A binder for the GYD domain-containing protein from Nitrosopumilales faces a chemically mixed surface. The site is mostly helical, and its nonpolar side chains lie among glutamates, glutamines, serines and a lysine. Covering the nonpolar groups is generally favorable, but it also takes water away from their polar neighbors, a cost that the interface has to repay.

The binder here is a nanobody. All structures and binding outcomes described below are computed predictions, and none has been measured.

The target sequence is: MATYGVYGSHTTEACPLNHKENRMAVIESGPLFKQAAESAGVKVLAQYHSGLEHTFLWVLDAKDAQTIETLMIQTGVTKFNALRIVPVFTFEHVIEICKKMEEQS

The starting nanobody is: EVQLVESGGGLVQPGGSLTLSCAASGFSISKYVLAWYRQAPGKKRELVAFISRRLFIFYMDSVKGRFTISRDNAKNSVYLQMNSLRAEDTAVYYCAAFDALKGEPSWGQGTLVTVSS

In silico complex, binder last:
């Protein structure tokens, strides 16, 4: 299991606020996303969106990035969003790495 | 009256196949997201698969490649084809219909699937 930042974006034209078909997709599948994630072995840690930037950031625990990609395709997120799936660490983990580097030098 | 009625459950050997059906009455499934859930004894009910109105399809990881969800709006029914069944697939299977705008699902009463030698 590892933690991933999922950075999504869409065009202004495709935004659910401006596009009825995409809005209905969010309404239809959005409430089921957390259950779908759980059933796929993915834990949802956070989900935040910026309507003005037309972006979102979801923080997920998953086995690998391919598991996340499959989930996003199946739930329809990728229909109108481009995604970057990036491994992330806690700041505490960064501190630990820095301390180890100083101990070895 | 809004009803969902599951059928097709039963006893099957490991590696076997079974088709579950869910017939809806009192409403048209064409406007709904349809799902199959299952609940094994002593476990929480879990989402197995869903199919949206726009034909987006989700499967839980353990059934991917073995189970197929489908909908037939003309027959007002949703199906779950289960192949390569395993002992861990033993559960009561429920169909559910979600009105996206209302947020409250309608549930069937369930059909038992037992996978045993």
């Amino acid at each position: 299991m590892a933690t991933y930042g999922v950075y999504g974006s869409h065009t202004t034209e495709a935004c659910p606020l401006n596009h009825k078909e995409n809005r209905m997709a969010v309404i239809e599948s959005g409430p089921l996303f957390k259950q779908a994630a759980e059933s796929a072995g993915v834990k949802v840690l956070a989900q935040y969106h910026s309507g003005l930037e037309h972006t979102f950031l979801w923080v997920l625990d998953a086995k690998d990035a391919q598991t996340i990609e499959t989930l996003m395709i199946q739930t329809g997120v990728t229909k109108f969003n481009a995604l970057r799936i990036v491994p992330v660490f806690t700041f505490e983990h960064v501190i630990e790495i820095c301390k180890k580097m100083e101990e070895q030098s | 009256e809004v009803q969902l009625v599951e059928s097709g459950g039963g006893l099957v050997q490991p590696g076997g196949s079974l088709t579950l059906s869910c017939a809806a009455s009192g409403f048209s499934i064409s406007k709904y997201v349809l799902a199959w859930y299952r609940q094994a004894p002593g476990k929480k009910r879990e989402l197995v698969a869903f199919i949206s109105r726009r034909l987006f399809i989700f499967y839980m990881d353990s059934v991917k490649g073995r189970f197929t969800i489908s909908r037939d709006n003309a027959k007002n029914s949703v199906y779950l084809q289960m192949n390569s069944l395993r002992a861990e697939d033993t559960a009561v299977y429920y169909c559910a219909a979600f009105d996206a705008l209302k947020g409250e699902p309608s549930w069937g009463q369930g059909t038992l699937v037992t996978v045993s030698s």

Residues are numbered sequentially along each chain, without an antibody numbering scheme. Each trial makes a replacement in the nanobody and compares the result with the reference, meaning the best design so far. The starting nanobody is the first reference.

Trial 1 makes R54Q in CDR2. The arginine lies against target E21 and M24 and forms a salt bridge with target E28, but it also sits near the like charge of target K79. The predicted effect is neutral, and the reference stands. Glutamine keeps the contact with target E21 and hydrogen-bonds to target K79. Giving up an attraction while relieving a repulsion may amount to an even trade.

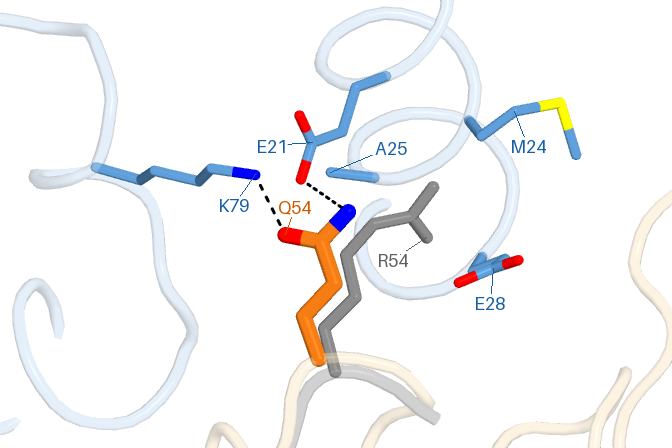
R54Q is shown with the old side chain in gray, the new one in orange, and target E21, M24, A25, E28 and K79 in blue. Dashes in these pictures mark polar contacts in a single prediction; a bond that most other predictions lack is treated as absent in the text.

Trial 2 makes L101W in CDR3, enlarging a leucine that rests on target I27. The variant runs about level with the reference in silico and is not kept. Tryptophan touches the same isoleucine, while binder R54 loses its salt bridge to target E28. The larger ring finds no new partner, which may be why it brings no advantage.

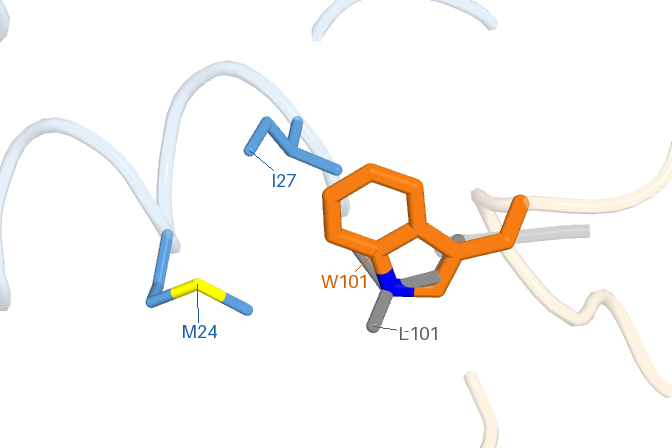
L101W is shown beside target M24 and I27.

Trial 3 makes F58H in CDR2, where the phenyl ring lies across target A36, S39, A40, L71 and Q74. The predicted effect is strongly negative, so phenylalanine stays. The variant cannot be placed reliably on the target, leaving no new contacts to interpret. Histidine is aromatic but smaller and more polar, and it is probably a poor cover for a patch containing alanine and leucine.

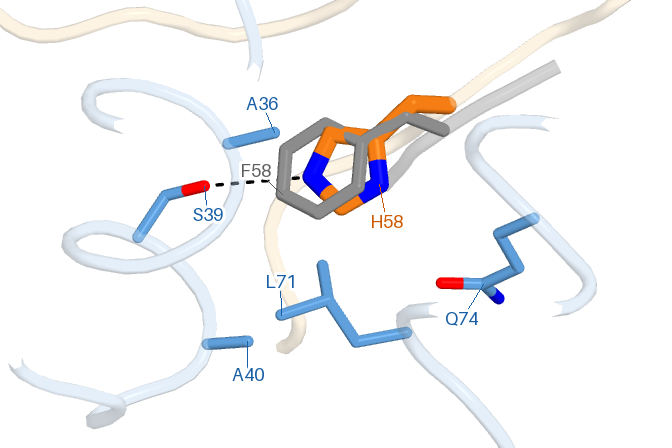
F58H is shown among target A36, S39, A40, L71 and Q74.

Trial 4 makes R53T in CDR2, replacing an arginine that lies along target E28 and forms a salt bridge with it. This variant outperforms the reference in silico and takes its place. Threonine stays against the glutamate and hydrogen-bonds to it through both backbone and side chain, although binder R54 also loses its salt bridge there. A compact residue may let the loop's backbone approach the carboxylate, and that could be worth more than charge pairing by flexible side chains.

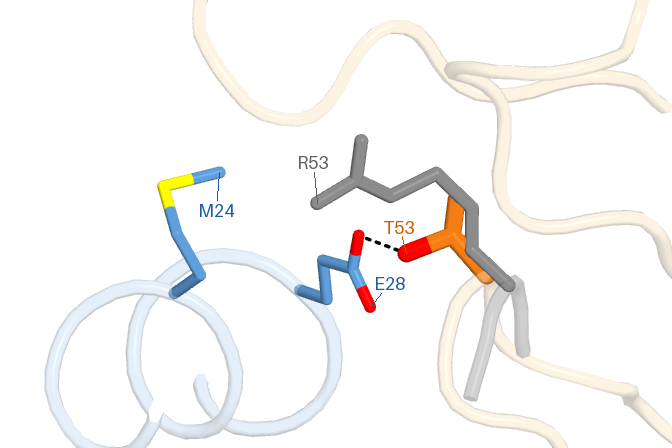
R53T is shown with target M24 and E28.

Trial 5 makes F56I on the design carrying T53. This CDR2 phenylalanine contacts G76, in a target loop, and target K79. The predicted effect is positive, and the replacement is carried forward. Isoleucine retains those neighbors and adds target T75, while a salt bridge appears elsewhere between binder K44 and target E38. The branched side chain may fit the junction of helix and loop better than a flat ring, allowing the nanobody to settle a little differently.

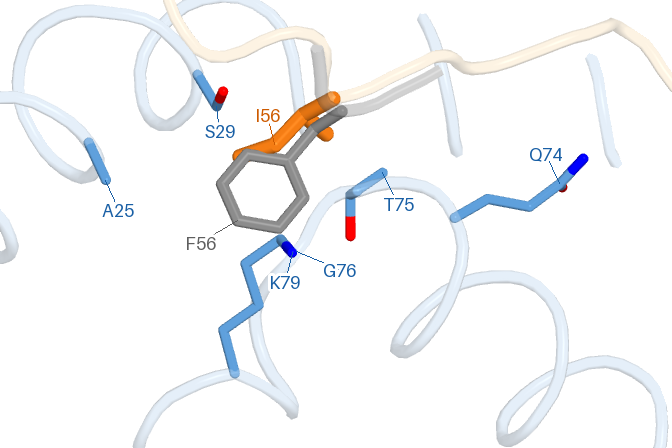
F56I is shown with target A25, S29, Q74, T75, G76 and K79.

Trial 6 makes F50M in CDR2, where the ring rests against target L32. The variant underperforms by a wide margin in silico and is set aside. No dependable binding arrangement emerges for it. Since methionine is also nonpolar, the result suggests that this position needs something more, perhaps the breadth and rigidity of a ring.

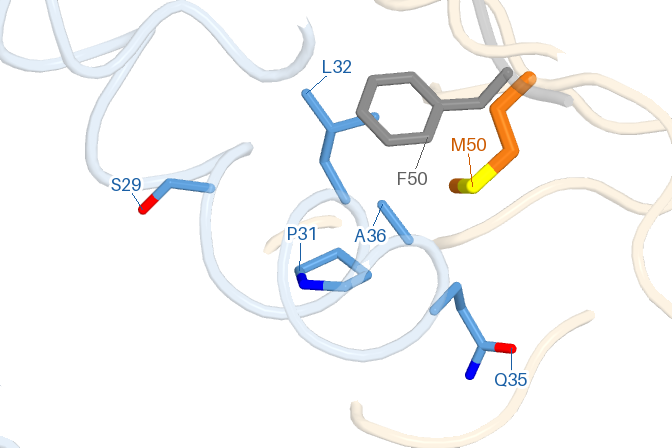
F50M is shown near target S29, P31, L32, Q35 and A36.

Trial 7 makes S52T in CDR2, at a serine that only grazes target E28. The predicted effect is positive, so T52 joins T53 and I56 in the reference. Threonine makes fuller contact with the glutamate. It preserves the hydroxyl and adds a methyl group, which probably fills a small gap and may also limit the loop's motion.

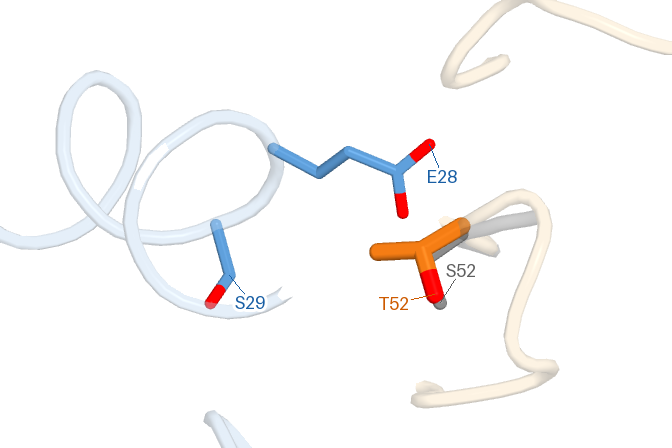
S52T is shown next to target E28 and S29.

Trial 8 repeats R54Q in the altered loop, where the arginine now simply leans on target E21. No appreciable change is predicted, and arginine remains. Glutamine hydrogen-bonds to the backbone of target E21 and A25 and touches target M24, while binder I56 loses contact with target K79. New hydrogen bonds need not bring a net gain, since they often replace bonds to water.

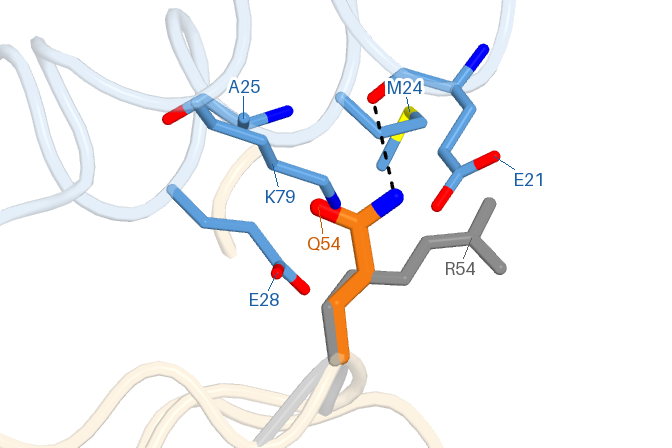
R54Q is shown with target E21, M24, A25, E28 and K79.

Trial 9 makes F98V in CDR3, shrinking another phenylalanine that touches target L32. In silico the variant roughly matches the reference, which is retained. Valine makes no lasting contact with the target, so the ring's contact appears dispensable. Binder F50 and F98 share a target neighbor yet respond very differently to replacement, a reminder that contact alone does not establish importance.

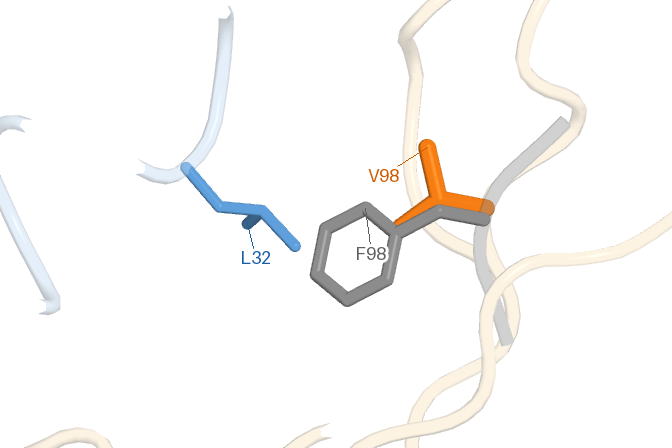
F98V is shown with target L32.

Trial 10 makes F58N, at a ring that in the current reference covers target A36, S39, L71 and Q74. A large negative effect is predicted, and the replacement is dropped. Asparagine touches only target Q74. Taken with the histidine result, this suggests that smaller, more polar residues cannot supply the broad nonpolar face that spans these two stretches of target helix.

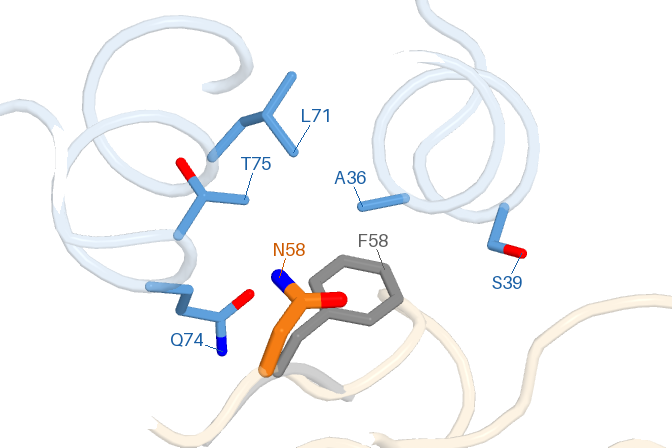
F58N is shown among target A36, S39, L71, Q74 and T75.

Trial 11 makes V33Y in CDR1, where valine sits against target E28. The variant severely underperforms in silico, so valine stays. Its position on the target is too uncertain for contacts to be assigned. Crowding is a plausible cause, because tyrosine is much larger than valine and would need room beside a glutamate that CDR2 already engages.

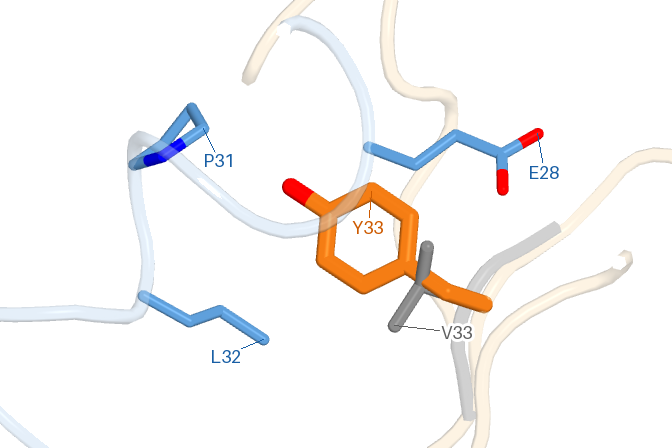
V33Y is shown near target E28, P31 and L32.

Trial 12 makes F50L, at a phenylalanine that now contacts target S29 as well as L32. The predicted effect is strongly negative, and the reference is unchanged. As with methionine, the modelled complex is unreliable. Neither a flexible nonpolar chain nor a branched one substitutes for the ring, which strengthens the inference that its size and shape matter.

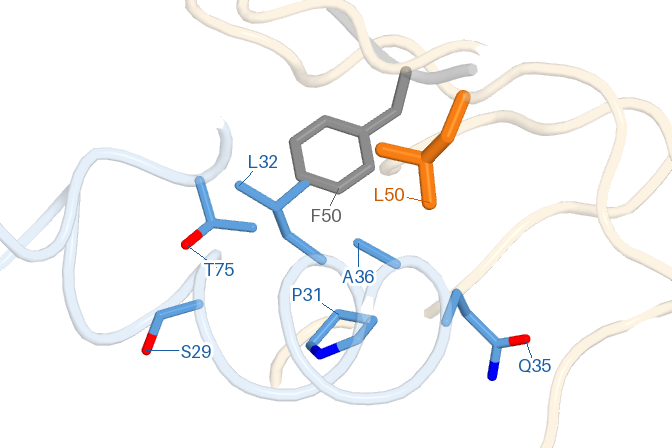
F50L is shown with target S29, P31, L32, Q35, A36 and T75.

Trial 13 makes L55G in CDR2, removing a side chain that has no persistent contact with the target. The prediction is essentially unchanged, and leucine is kept. Glycine likewise has no steady partner. The position appears to lie outside the working interface, and the loop seems to tolerate the extra backbone freedom.

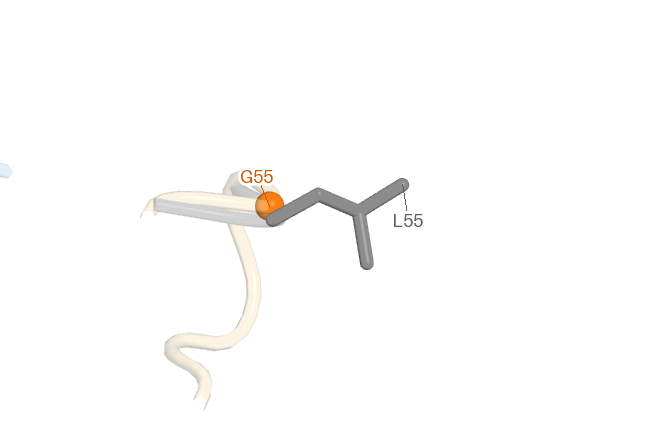
L55G is shown with no target residue close enough to be drawn.

Trial 14 makes L101M, returning to the CDR3 leucine beside target I27. The variant neither outperforms nor underperforms noticeably in silico, and it is not adopted. Methionine preserves that contact, while binder R54 loses touch with target E21. As with tryptophan, a different nonpolar shape seems to serve about equally well.

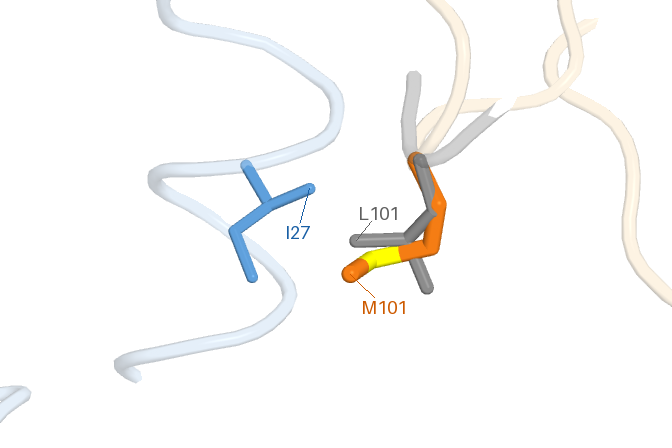
L101M is shown beside target I27.

Trial 15 makes T53K, at the threonine that lies against target E28 and hydrogen-bonds to it through backbone and side chain. The predicted effect is negative, so the reference holds. Lysine touches the glutamate and forms a salt bridge, but those hydrogen bonds disappear. This resembles the starting arginine, and it suggests that a complementary charge does not make up for the close fit of a short residue.

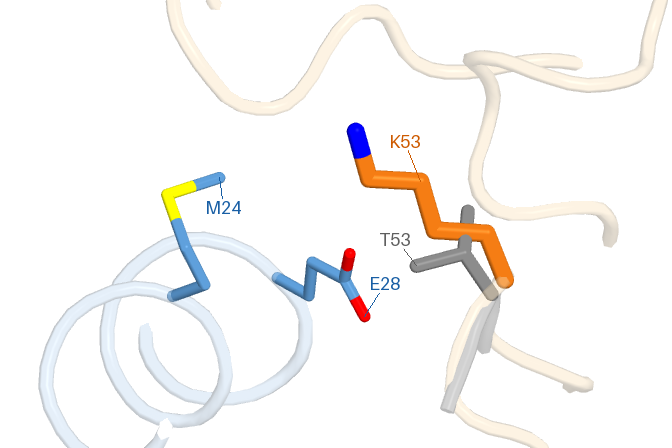
T53K is shown with target M24 and E28.

Trial 16 makes I57Q in CDR2, where isoleucine only brushes target Q74. The variant underperforms in silico and is discarded. Glutamine has the same marginal contact, but binder F58 no longer reaches target L71, and the hydrogen bond between the backbones of binder D61 and target S39 is lost. The isoleucine may therefore act indirectly, by holding nearby binder residues in place.

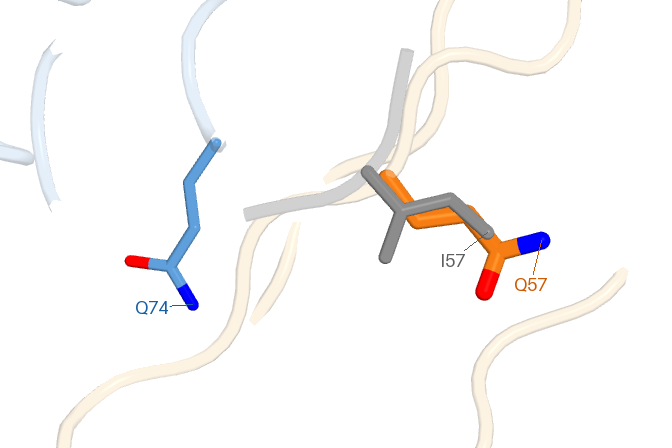
I57Q is shown near target Q74.

Trial 17 makes I57N, putting a shorter amide in place of the same isoleucine at the fringe of target Q74. Here the predicted effect is negative, and isoleucine stays. Asparagine also scarcely reaches that glutamine, so the contacts do not explain the decline. The two polar replacements together suggest a structural role for a nonpolar, branched side chain.

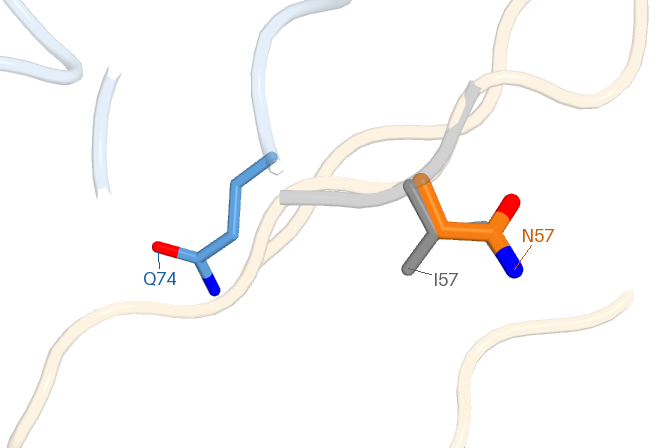
I57N is shown near target Q74.

Trial 18 makes T53V, exchanging a hydroxyl for a methyl group in the threonine whose side chain and backbone both hydrogen-bond to target E28. The variant outperforms the reference in silico and replaces it. Valine gives up the side-chain hydrogen bond but keeps the backbone bond and the close contact. Binder T52 now hydrogen-bonds to target E28, and binder R54 gains a backbone hydrogen bond and a salt bridge to it while ceasing to rest on target E21. Threonine's advantage over arginine and lysine thus probably lies in its compact, branched shape, which valine retains while its neighbors satisfy the carboxylate.

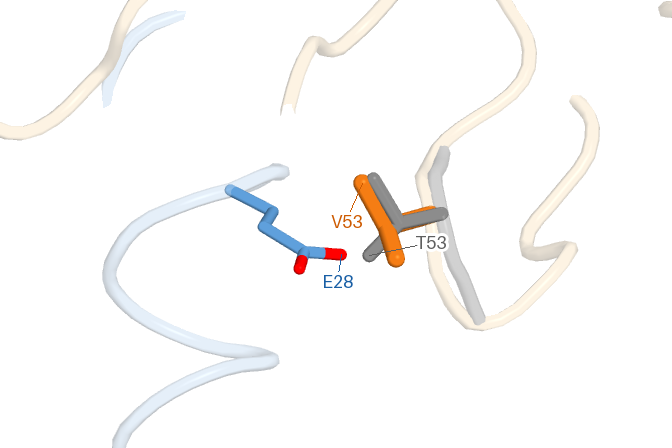
T53V is shown with target E28.

Trial 19 makes L101F in the reference carrying V53, at the leucine that contacts target I27. The predicted effect is negligible, and leucine remains. Phenylalanine reaches target M24 as well as I27, without evident benefit. Tryptophan, methionine and phenylalanine all behave much like leucine, as might be expected at a roomy edge of the interface.

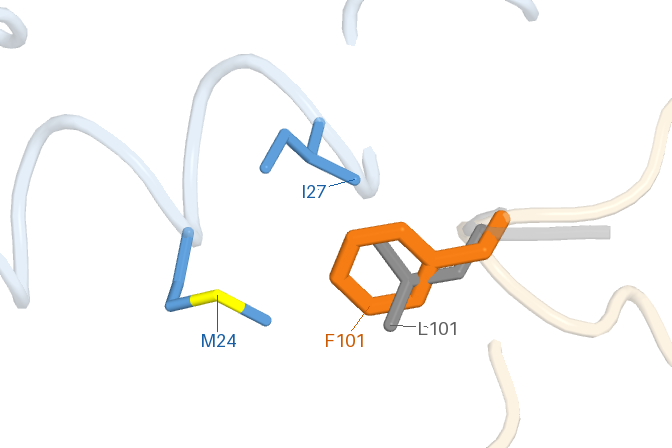
L101F is shown beside target M24 and I27.

The best design overall comes from trial 18. It differs from the start by S52T+R53V+F56I, all in CDR2, and far outperforms it in silico, with a confidently predicted interface.

Its sequence is: EVQLVESGGGLVQPGGSLTLSCAASGFSISKYVLAWYRQAPGKKRELVAFITVRLIIFYMDSVKGRFTISRDNAKNSVYLQMNSLRAEDTAVYYCAAFDALKGEPSWGQGTLVTVSS

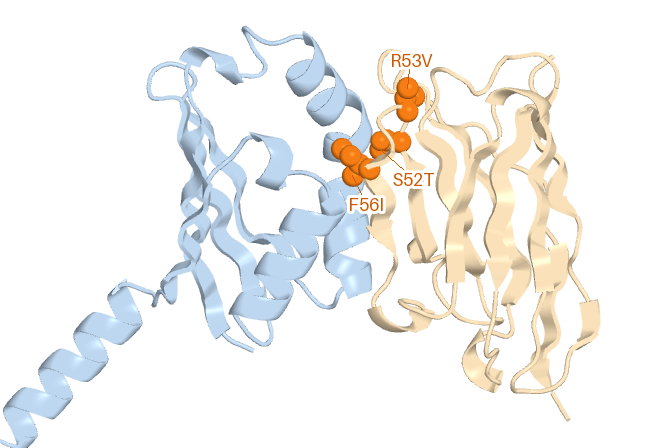
The whole complex is shown with the target in pale blue, the binder in pale orange, and the side chains of S52T+R53V+F56I as orange spheres.

The predictions favor a binder that fits closely around target E28 and lays aromatic rings over the neighboring nonpolar surface. Binder F50, against target S29 and L32, and binder F58, across target A36, S39, L71 and Q74, appear to carry much of the interface and are best left as phenylalanine. Around the glutamate, the preference is for short, branched residues at binder positions 52 and 53, with hydrogen bonds supplied by the T52 hydroxyl and the loop backbone. Isoleucine is favored at binder position 56, against target T75, G76 and K79, and at 57, where its role is probably support. Framework residues Y37, L47, M60, D61 and K64 extend the modelled interface over target Q35, A36, S39 and Q74, although no trial tests them.

Binder positions 54, 55, 98 and 101 tolerate the replacements tried but gain nothing from them. The changes to avoid, according to the predictions, are an aliphatic chain at 50, a smaller polar residue at 58, a bulky ring in place of V33, a polar amide at 57, and a long, positively charged side chain at 53, even though it can form a salt bridge with the target.